# Rebuilding an antibody interface on YabP, one substitution at a time

The target is Sporulation protein YabP, from Bacillota, and the binder is an antibody Fv with a heavy chain variable domain (HC) and a light chain variable domain (LC), each numbered sequentially from its own first residue.

Target sequence: MNDDLANLGQNIILEDRSKLSISGVEQVDNFNENTISLGTVRGGITIKGEDLNISKLNLEDGNVIIDGTINSITYINKEATGGKGGGFLGKMFK

Starting antibody: VH: QVQLVQSGSELKKPGASVKVSCKASGYTFTTSILNWVRQAPGQGLEWMGWIIAKTGNPTYAQGFTGRFVFSLDTSVSTAYLQISSLKAEDTAVYYCARNLYDKDDDSQDLLILDVWGQGTTVTVSS VL: DIQMTQSPSTLSASVGDRVTITCRASQSIKGGVAWYQQKPGKAPKLLIYKASTLQSGVPSRFSGSGSGTEFTLTISSLQPDDFATYYCQQTYYEPATFGQGTKLEIK

Modelled complex:
Amino acid sequence: MNDDLANLGQNIILEDRSKLSISGVEQVDNFNENTISLGTVRGGITIKGEDLNISKLNLEDGNVIIDGTINSITYINKEATGGKGGGFLGKMFK
Amino acid sequence: QVQLVQSGSELKKPGASVKVSCKASGYTFTTSILNWVRQAPGQGLEWMGWIIAKTGNPTYAQGFTGRFVFSLDTSVSTAYLQISSLKAEDTAVYYCARNLYDKDDDSQDLLILDVWGQGTTVTVSS
Amino acid sequence: DIQMTQSPSTLSASVGDRVTITCRASQSIKGGVAWYQQKPGKAPKLLIYKASTLQSGVPSRFSGSGSGTEFTLTISSLQPDDFATYYCQQTYYEPATFGQGTKLEIK
Repeated sequence: MNDDLANLGQNIILEDRSKLSISGVEQVDNFNENTISLGTVRGGITIKGEDLNISKLNLEDGNVIIDGTINSITYINKEATGGKGGGFLGKMFK
Repeated sequence: QVQLVQSGSELKKPGASVKVSCKASGYTFTTSILNWVRQAPGQGLEWMGWIIAKTGNPTYAQGFTGRFVFSLDTSVSTAYLQISSLKAEDTAVYYCARNLYDKDDDSQDLLILDVWGQGTTVTVSS
Repeated sequence: DIQMTQSPSTLSASVGDRVTITCRASQSIKGGVAWYQQKPGKAPKLLIYKASTLQSGVPSRFSGSGSGTEFTLTISSLQPDDFATYYCQQTYYEPATFGQGTKLEIK
């Protein structure tokens, strides 16, 4: 499962600062109009912007499509990103 | 035919635990995101979060980050909701539901729920 | 969190009537609304998504419209099978949130 996604590698494709595709996504932690937080096979990713929306997740390659104005895309060390990722695993490691 | 079939009703005392199952059929389980939705007696619908079947990674709504655990067993195409330290306020019908699925590109529409289980009533009383 | 407010809370109508249920979001969600029908003791059933797209197998007398903060579900000619509770849901941002429901009852 997770190993299969990792074996595909990861691509980030940004078109016109308005359509962002990210593969290898394992978890969608938070999404609102300004911030999207993802868990991925290559670590956490925070996207900042305006009018952001995630409409689809493709589970074969873990691809998400994000629309809106993209201001930044930042990788975050997974161990340092304990915030919204308060799922089962986050609760176990408090 | 795409189906989600849930386990039967449960009567529990405060402090006990319950585990609700949601067995999927008629589609490839790992192509889905399974949501849990709560409906207290006489109340509306409350989204509890989801679990991604391919990765086993759960996401919990605020207020469900404590005693509620989502899990799965892909070998039997089944998702589970476990509630520990049951309280009277946990009395509700619990639904599992699948995100809208586009089989042509194996993608999910987030937060749109197209297939629902029949619901599992959990009653917590002394 | 986005609050979804439905009106009316209860609606009495007769077979053959045209009925409209409205849903208001506390902030813009563009077209990110789904509508569900729920009968007593049954799970919700998806009717409409993305404000106006009819789910497969749903009768064409159901329709949806709206964008931004204001959305409507319309049943053009009410049938006996349509007496149920209807929920709107915003599907645009996490967490998913539902309206409080509109109970449609026979007059």

Every structure and every outcome below is computed, not measured, so whether any of these antibodies really binds is unknown.

## HC T31G

This substitution in CDR-H1 is predicted to be tolerated, with no real change in either direction, and the template stays as it is. HC Thr31 sits at the rim of the interface, making only slight contact with the target's Leu59. Gly31 keeps that same slight contact. Removing a small side chain that does so little probably costs little, which would fit the flat result.

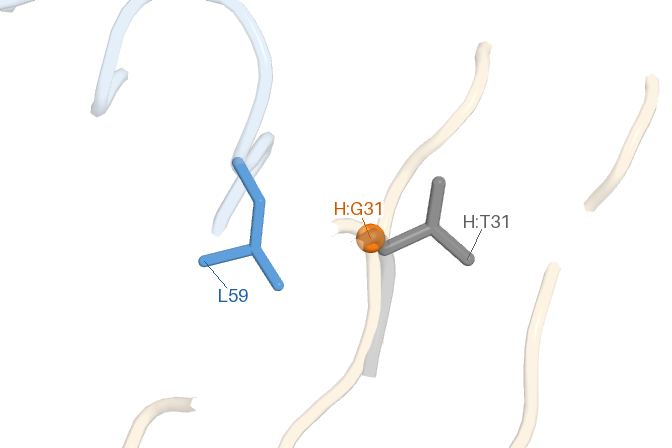
HC T31G in close-up, with the old side chain in gray, the new residue in orange and the target's Leu59 in blue. Throughout, dashed lines are the polar contacts of just the one model drawn; only those that persist from model to model count as bonds in the text.

## LC Y93I

Here too the predicted effect is neutral, and the template is unchanged. LC Tyr93, in CDR-L3, lies against the target's Asn32 and Glu33. Ile93 keeps both contacts and adds the target's Phe31, a natural partner for a greasy side chain. Nearby, LC Tyr92 gains a side-chain H-bond to the backbone of the target's Asp51, while LC Glu94 loses one to the backbone of Asn30. These gains and losses may roughly cancel.

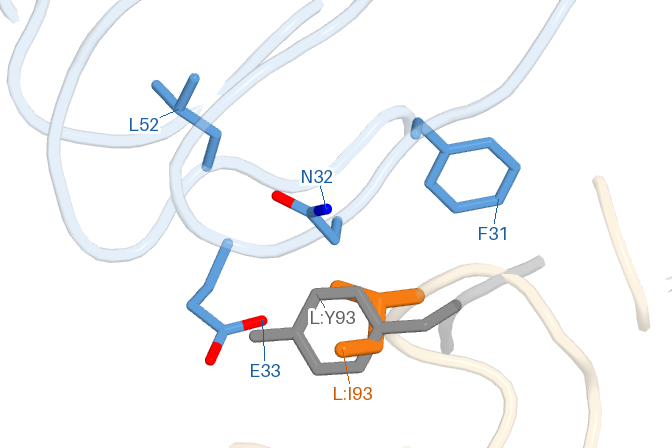
LC Y93I in close-up, with the target's Phe31, Asn32, Glu33 and Leu52.

## HC L111I

Swapping one hydrophobic residue for its isomer in CDR-H3 is computed to be strongly unfavorable, so the template carries on without it. HC Leu111 packs against the target's Phe31. With Ile111, the model no longer settles on a reliable binding pose, so there are no new contacts to compare. Leucine and isoleucine match in size and greasiness and differ in where they branch, so the likeliest inference is that side-chain shape matters here.

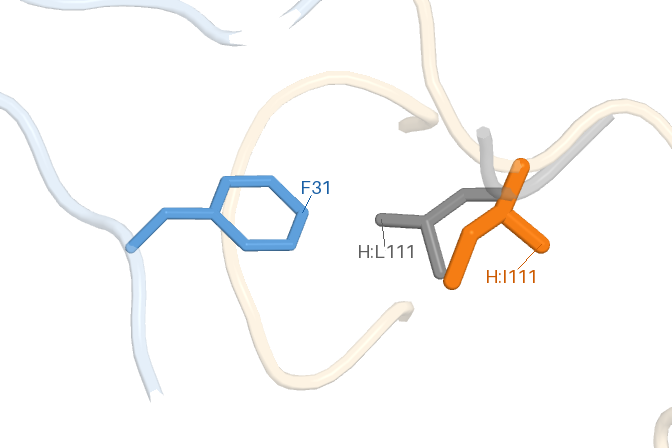
HC L111I, with the variant laid onto the earlier design's pose, beside the target's Phe31.

## HC I33V

This variant underperforms the template in silico, by a plain margin, and is dropped. HC Ile33, in CDR-H1, makes only light contact with the target's Leu57 and Leu59. After the change to valine, the predicted pose is no longer trustworthy. Valine is still hydrophobic but slightly smaller, so it may fill the space beside those two leucines less well. With contacts this light to begin with, that explanation is tentative.

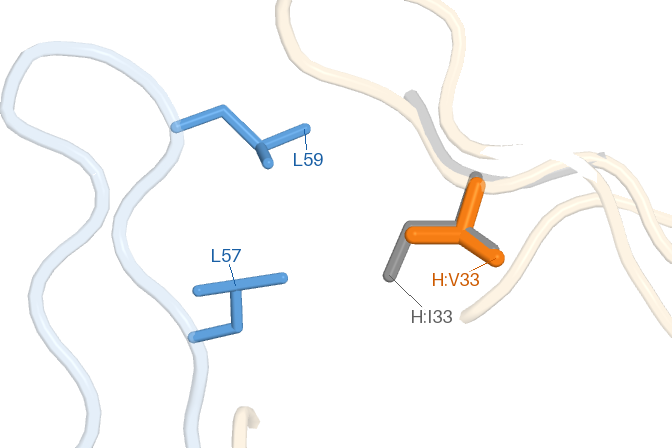
HC I33V, with the variant laid onto the earlier design's pose, beside the target's Leu57 and Leu59.

## HC D106L

The substitution is predicted to be severely damaging, and the template stands. On paper it has some appeal: HC Asp106, in CDR-H3, sits near the target's Glu60, and two negative charges repel each other. Leucine removes that clash, yet the model loses confidence in the whole pose. The listed contacts don't explain why. Relieving one unfavorable charge pair is evidently not enough to make a greasy residue acceptable at this position.

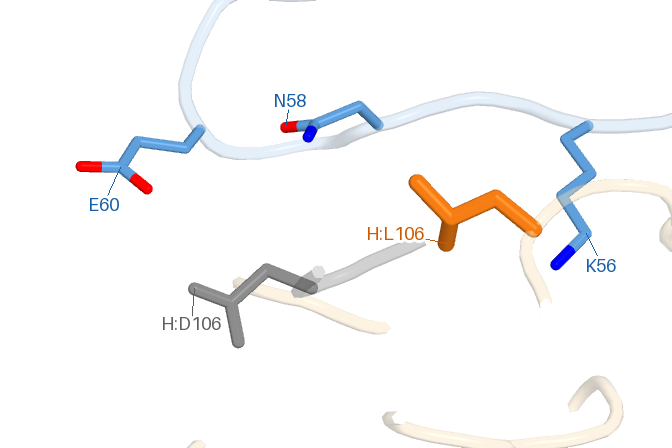
HC D106L, with the variant laid onto the earlier design's pose, near the target's Lys56, Asn58 and Glu60.

## LC Y92M

This variant outperforms the template in silico by a large margin, and Met92 is carried forward. LC Tyr92, in CDR-L3, packs on the target's Asn53, and Met92 does the same, so the local contact hardly changes. The difference shows up elsewhere, because the whole pose shifts. HC Ile33 now packs on the target's Leu59, and HC Tyr101 both packs on Leu59 and sends a side-chain H-bond to its backbone.

Some contacts are given up: the H-bond from the HC Lys54 side chain to the Leu59 backbone, the backbone H-bond from HC Asp105 to Asn58, and the packing of HC Ser107 on Lys56. The gain plausibly comes from the new arrangement around Leu59, though the contacts alone can't prove it.

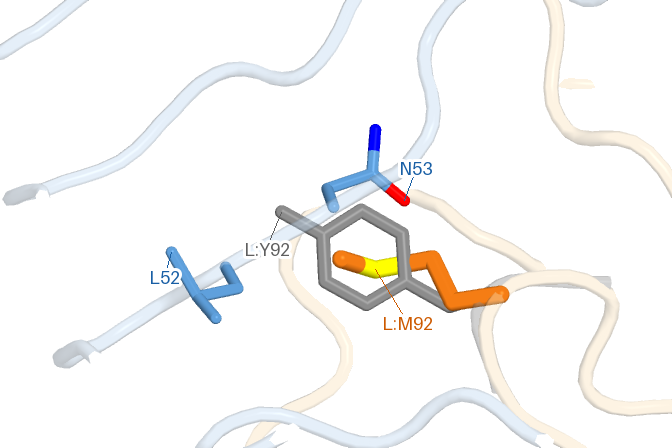
LC Y92M in close-up, with the target's Leu52 and Asn53.

## HC Q108H

Tested on the new template, this CDR-H3 substitution is predicted to impair binding, and it is not kept. HC Gln108 pairs with the target's Ser55 through a backbone-to-backbone H-bond. His108 loses that pairing and only grazes Ile54, Ser55 and Lys56. HC Tyr101 also loses its packing and its H-bond at Leu59. Histidine's ring is bulkier in shape than glutamine's slender chain, and it may disturb how the loop lies along the target strand.

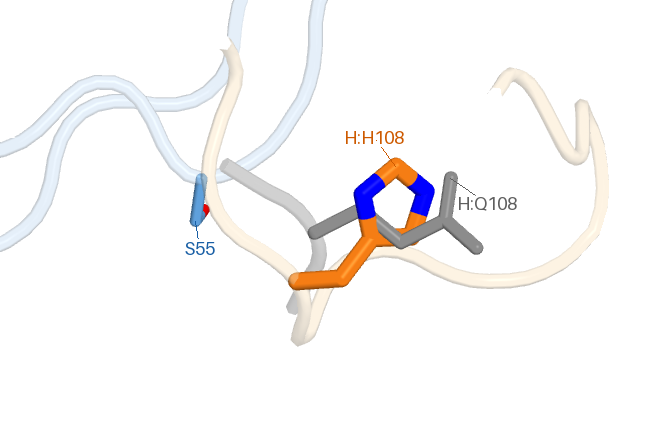
HC Q108H in close-up, with the target's Ser55.

## HC D102Y

The predicted effect is strongly negative, and the template remains in place. HC Asp102, in CDR-H3, comes only lightly near the target's Lys56. Tyrosine replaces a small, negatively charged side chain with a large, neutral, aromatic one, and no dependable pose results. Loss of an acidic group near a lysine may contribute, but so slight a contact doesn't account for so large a drop.

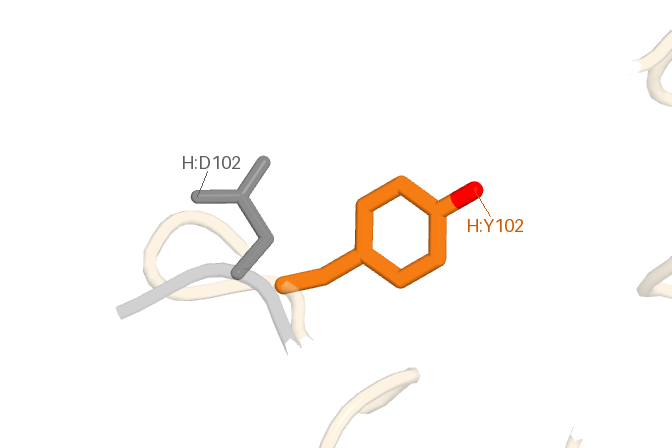
HC D102Y, with the variant laid onto the earlier design's pose; no target residue is close enough to be drawn.

## HC D102E

The conservative version of the same change is also computed to be highly unfavorable, so Asp102 stays. Glutamate keeps the negative charge that tyrosine removes, and is just one methylene longer than aspartate. The model again fails to commit to a pose. Charge alone therefore can't be what this position needs. Both failed replacements are larger than aspartate, so a limit on size is a reasonable inference, though the contacts don't show it directly.

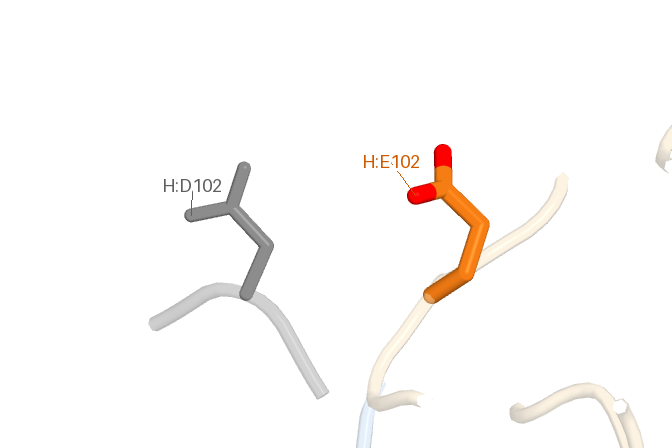
HC D102E, with the variant laid onto the earlier design's pose; no target residue is close enough to be drawn.

## HC D105Q

This variant underperforms in silico and is set aside. In the template, the backbone of HC Asp105 H-bonds to the target's Lys56. Gln105 loses that bond and makes only slight contact with Asn58, while the pose shifts around it. HC Lys54 now packs on Leu59 and HC Asp102 forms a salt bridge with Lys56, but HC Asp106 moves close to the like-charged Glu60. HC Ile33 and HC Tyr101 both lose their contacts with Leu59. The new salt bridge apparently doesn't make up for those losses.

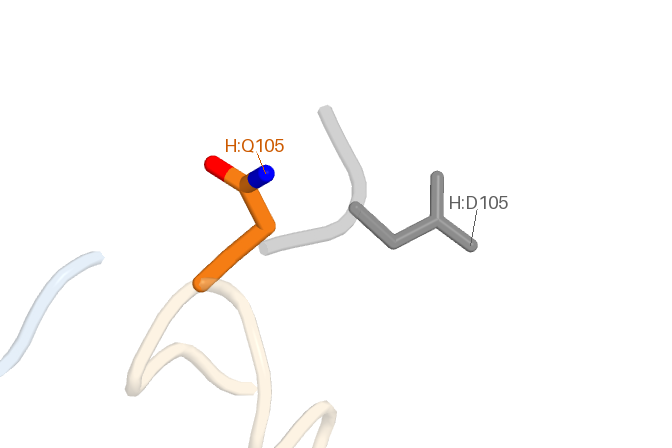
HC D105Q, with the old binder laid onto the new pose; no target residue is close enough to be drawn.

## HC D104Y

Another CDR-H3 aspartate is exchanged, and the result is predicted to be worse than the template, which is retained. HC Asp104 touches the target's Lys56 only lightly, and Tyr104 has no lasting contact with the target at all. Around it, HC Lys54 gains a side-chain H-bond to the Leu59 backbone, and HC Asp105 gains a salt bridge with Lys56 and a backbone H-bond to Asn58. Against that, HC Tyr101 loses its hold on Leu59 and HC Lys103 loses its backbone H-bond to Lys56. A bulky ring with nothing to pack against may simply push the loop into a poorer arrangement.

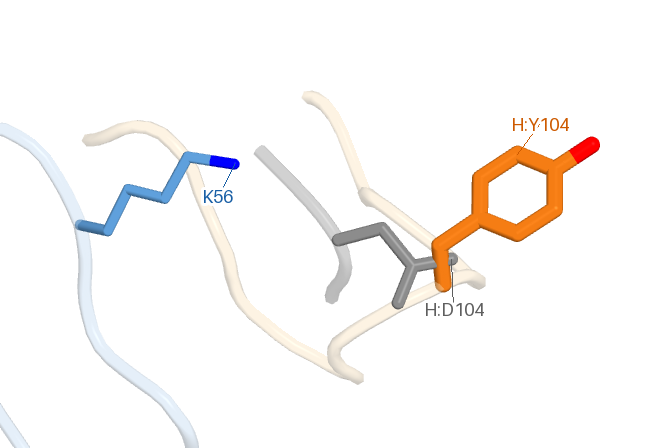
HC D104Y in close-up, with the target's Lys56.

## HC L110M

Binding is predicted to be impaired badly, so Leu110 stays in the template. HC Leu110, in CDR-H3, packs on the target's Phe31, Ile54 and Leu57, a thoroughly hydrophobic patch. Methionine is hydrophobic too, but it is longer, unbranched and more flexible, and no convincing pose comes out. The inference is that this patch is better filled by a compact, branched side chain than by a flexible one.

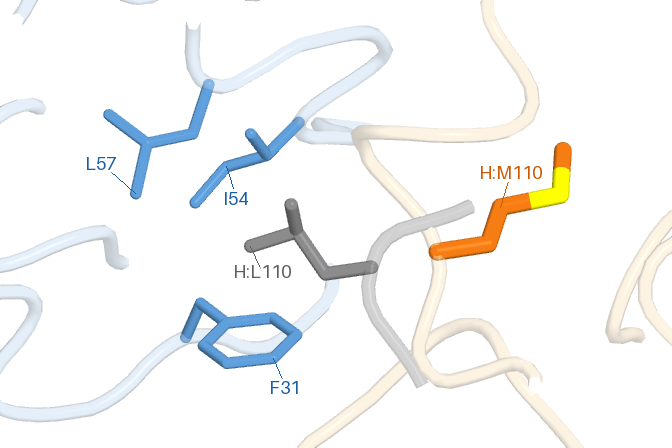
HC L110M, with the variant laid onto the earlier design's pose, beside the target's Phe31, Ile54 and Leu57.

## HC S32G

The substitution is computed to be unfavorable, and it goes no further. HC Ser32, in CDR-H1, makes slight contact with the target's Leu59, and so does Gly32. The pose nevertheless shifts: HC Tyr101 loses both its packing and its H-bond at Leu59, and HC Lys103 loses its backbone H-bond to Lys56. Glycine makes a backbone more flexible, which could loosen CDR-H1 and disturb its surroundings, but that goes beyond what the contacts show.

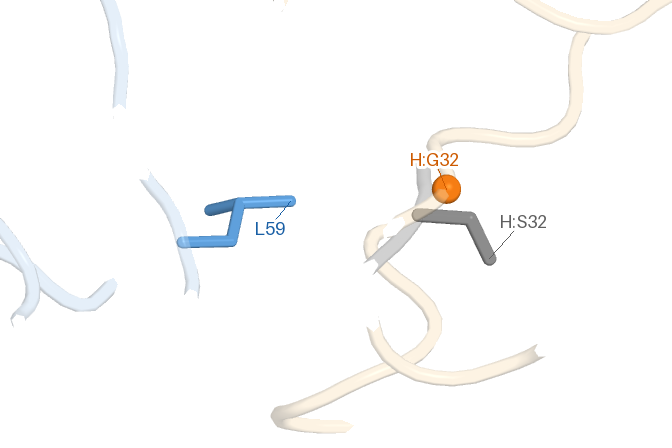
HC S32G in close-up, with the target's Leu59.

## HC T31N

This variant outperforms the template, and Asn31 joins Met92 in the design carried forward. HC Thr31 only skims the target's Leu59 and Glu60. Asn31 packs on Glu60. Asparagine is slightly larger and more polar than threonine, which suits a charged neighbor at the edge of the interface.

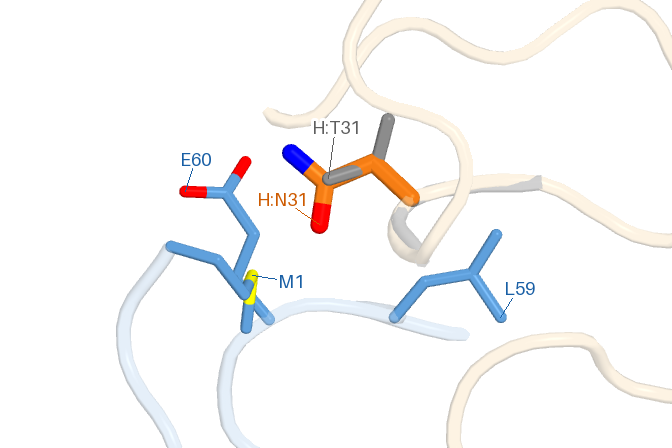
HC T31N, with the old binder laid onto the new pose, near the target's Met1, Leu59 and Glu60.

## LC E94M

Replacing this CDR-L3 glutamate is predicted to be advantageous, and Met94 enters the template. LC Glu94 packs on the target's Phe31, and its side chain H-bonds to the backbones of Asn30 and Phe31, but it also sits near Asp29, which carries the same negative charge. Met94 gives up the side-chain H-bonds, keeps the backbone-to-backbone H-bond with Phe31, and packs on both Asn30 and Phe31. LC Tyr93 loses an H-bond to the Leu52 backbone. Removing the charge repulsion while placing a greasy side chain against Phe31 probably outweighs the lost bonds.

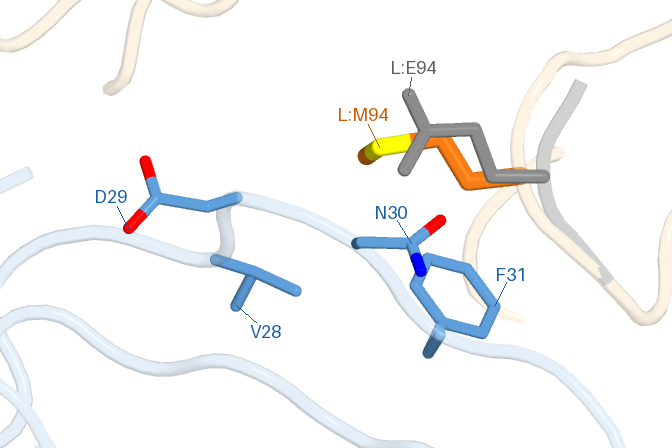
LC E94M in close-up, with the target's Val28, Asp29, Asn30 and Phe31.

## HC W50S

The predicted effect is strongly negative, and the template is left alone. HC Trp50, in CDR-H2, packs on the target's Val28 and Phe31. Ser50 is far smaller and polar, and it holds no steady contact with the target. The pose shifts, and HC Asn31 loses Glu60, HC Ile52 loses Gln27, and HC Tyr101 loses an H-bond to Asn58. Taking a large aromatic surface away from two hydrophobic residues is a sufficient explanation in principle.

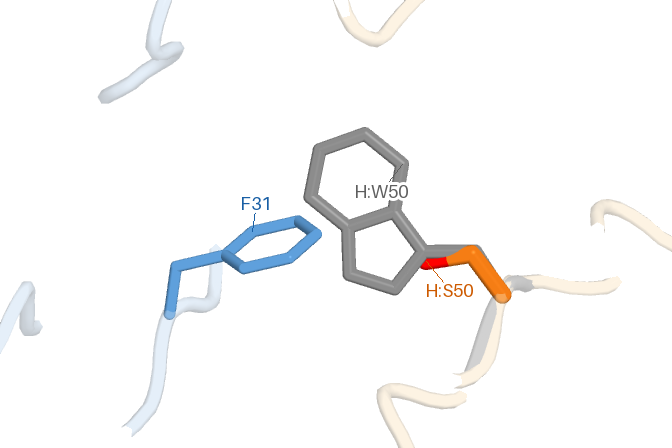
HC W50S, with the old binder laid onto the new pose, beside the target's Phe31.

## The best design

The overall best carries three substitutions: LC Y92M, HC T31N and LC E94M. It is predicted to outperform the starting antibody by a large margin, with a confident modelled interface.

Final antibody: VH: QVQLVQSGSELKKPGASVKVSCKASGYTFTNSILNWVRQAPGQGLEWMGWIIAKTGNPTYAQGFTGRFVFSLDTSVSTAYLQISSLKAEDTAVYYCARNLYDKDDDSQDLLILDVWGQGTTVTVSS VL: DIQMTQSPSTLSASVGDRVTITCRASQSIKGGVAWYQQKPGKAPKLLIYKASTLQSGVPSRFSGSGSGTEFTLTISSLQPDDFATYYCQQTMYMPATFGQGTKLEIK

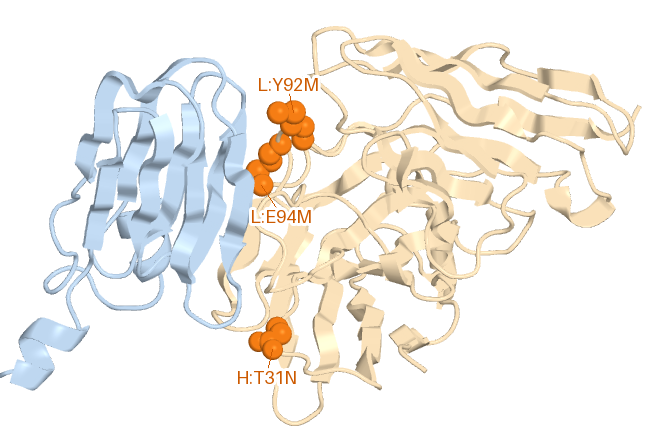
The whole final complex, with the target in pale blue, the binder in pale orange and the side chains that differ from the start as orange spheres.

## What this target wants from a binder

The predictions favor a hydrophobic center built around the target's Phe31. HC Trp50, HC Leu110, HC Leu111 and LC Met94 all pack there in the final model. The three heavy-chain positions look exacting: serine at 50, methionine at 110 and isoleucine at 111 are all computed to be far worse. At LC 94, an uncharged, greasy side chain is favored over an acid beside Asp29.

Leu59 wants hydrophobic company from HC Ile33 and HC Tyr101. Valine at 33 is predicted to be worse, and several weaker variants lose the Tyr101 contact, though Tyr101 itself is never varied. Next door, HC 31 favors asparagine, which reaches Glu60; glycine there is merely neutral, on the starting template.

The acidic stretch of CDR-H3 faces Lys56 and is best left intact. Every replacement tried at HC 102, 104, 105 and 106 is predicted to hurt, even glutamate at 102, so the need goes beyond negative charge. HC Gln108 also looks worth keeping for its backbone pairing with the strand.

On the light chain, methionine at 92 is strongly favored over tyrosine, for reasons the local contacts don't reveal, while position 93 accepts tyrosine or isoleucine. HC Thr55, Asn57, Pro58 and Thr59 form H-bonds along Glu26 to Val28 in the final model, but none of them is tested here, so their importance remains an inference.

What to avoid, on these predictions, is shrinking the aromatic anchor, reshaping the CDR-H3 leucines, or trading that loop's aspartates for bulkier side chains.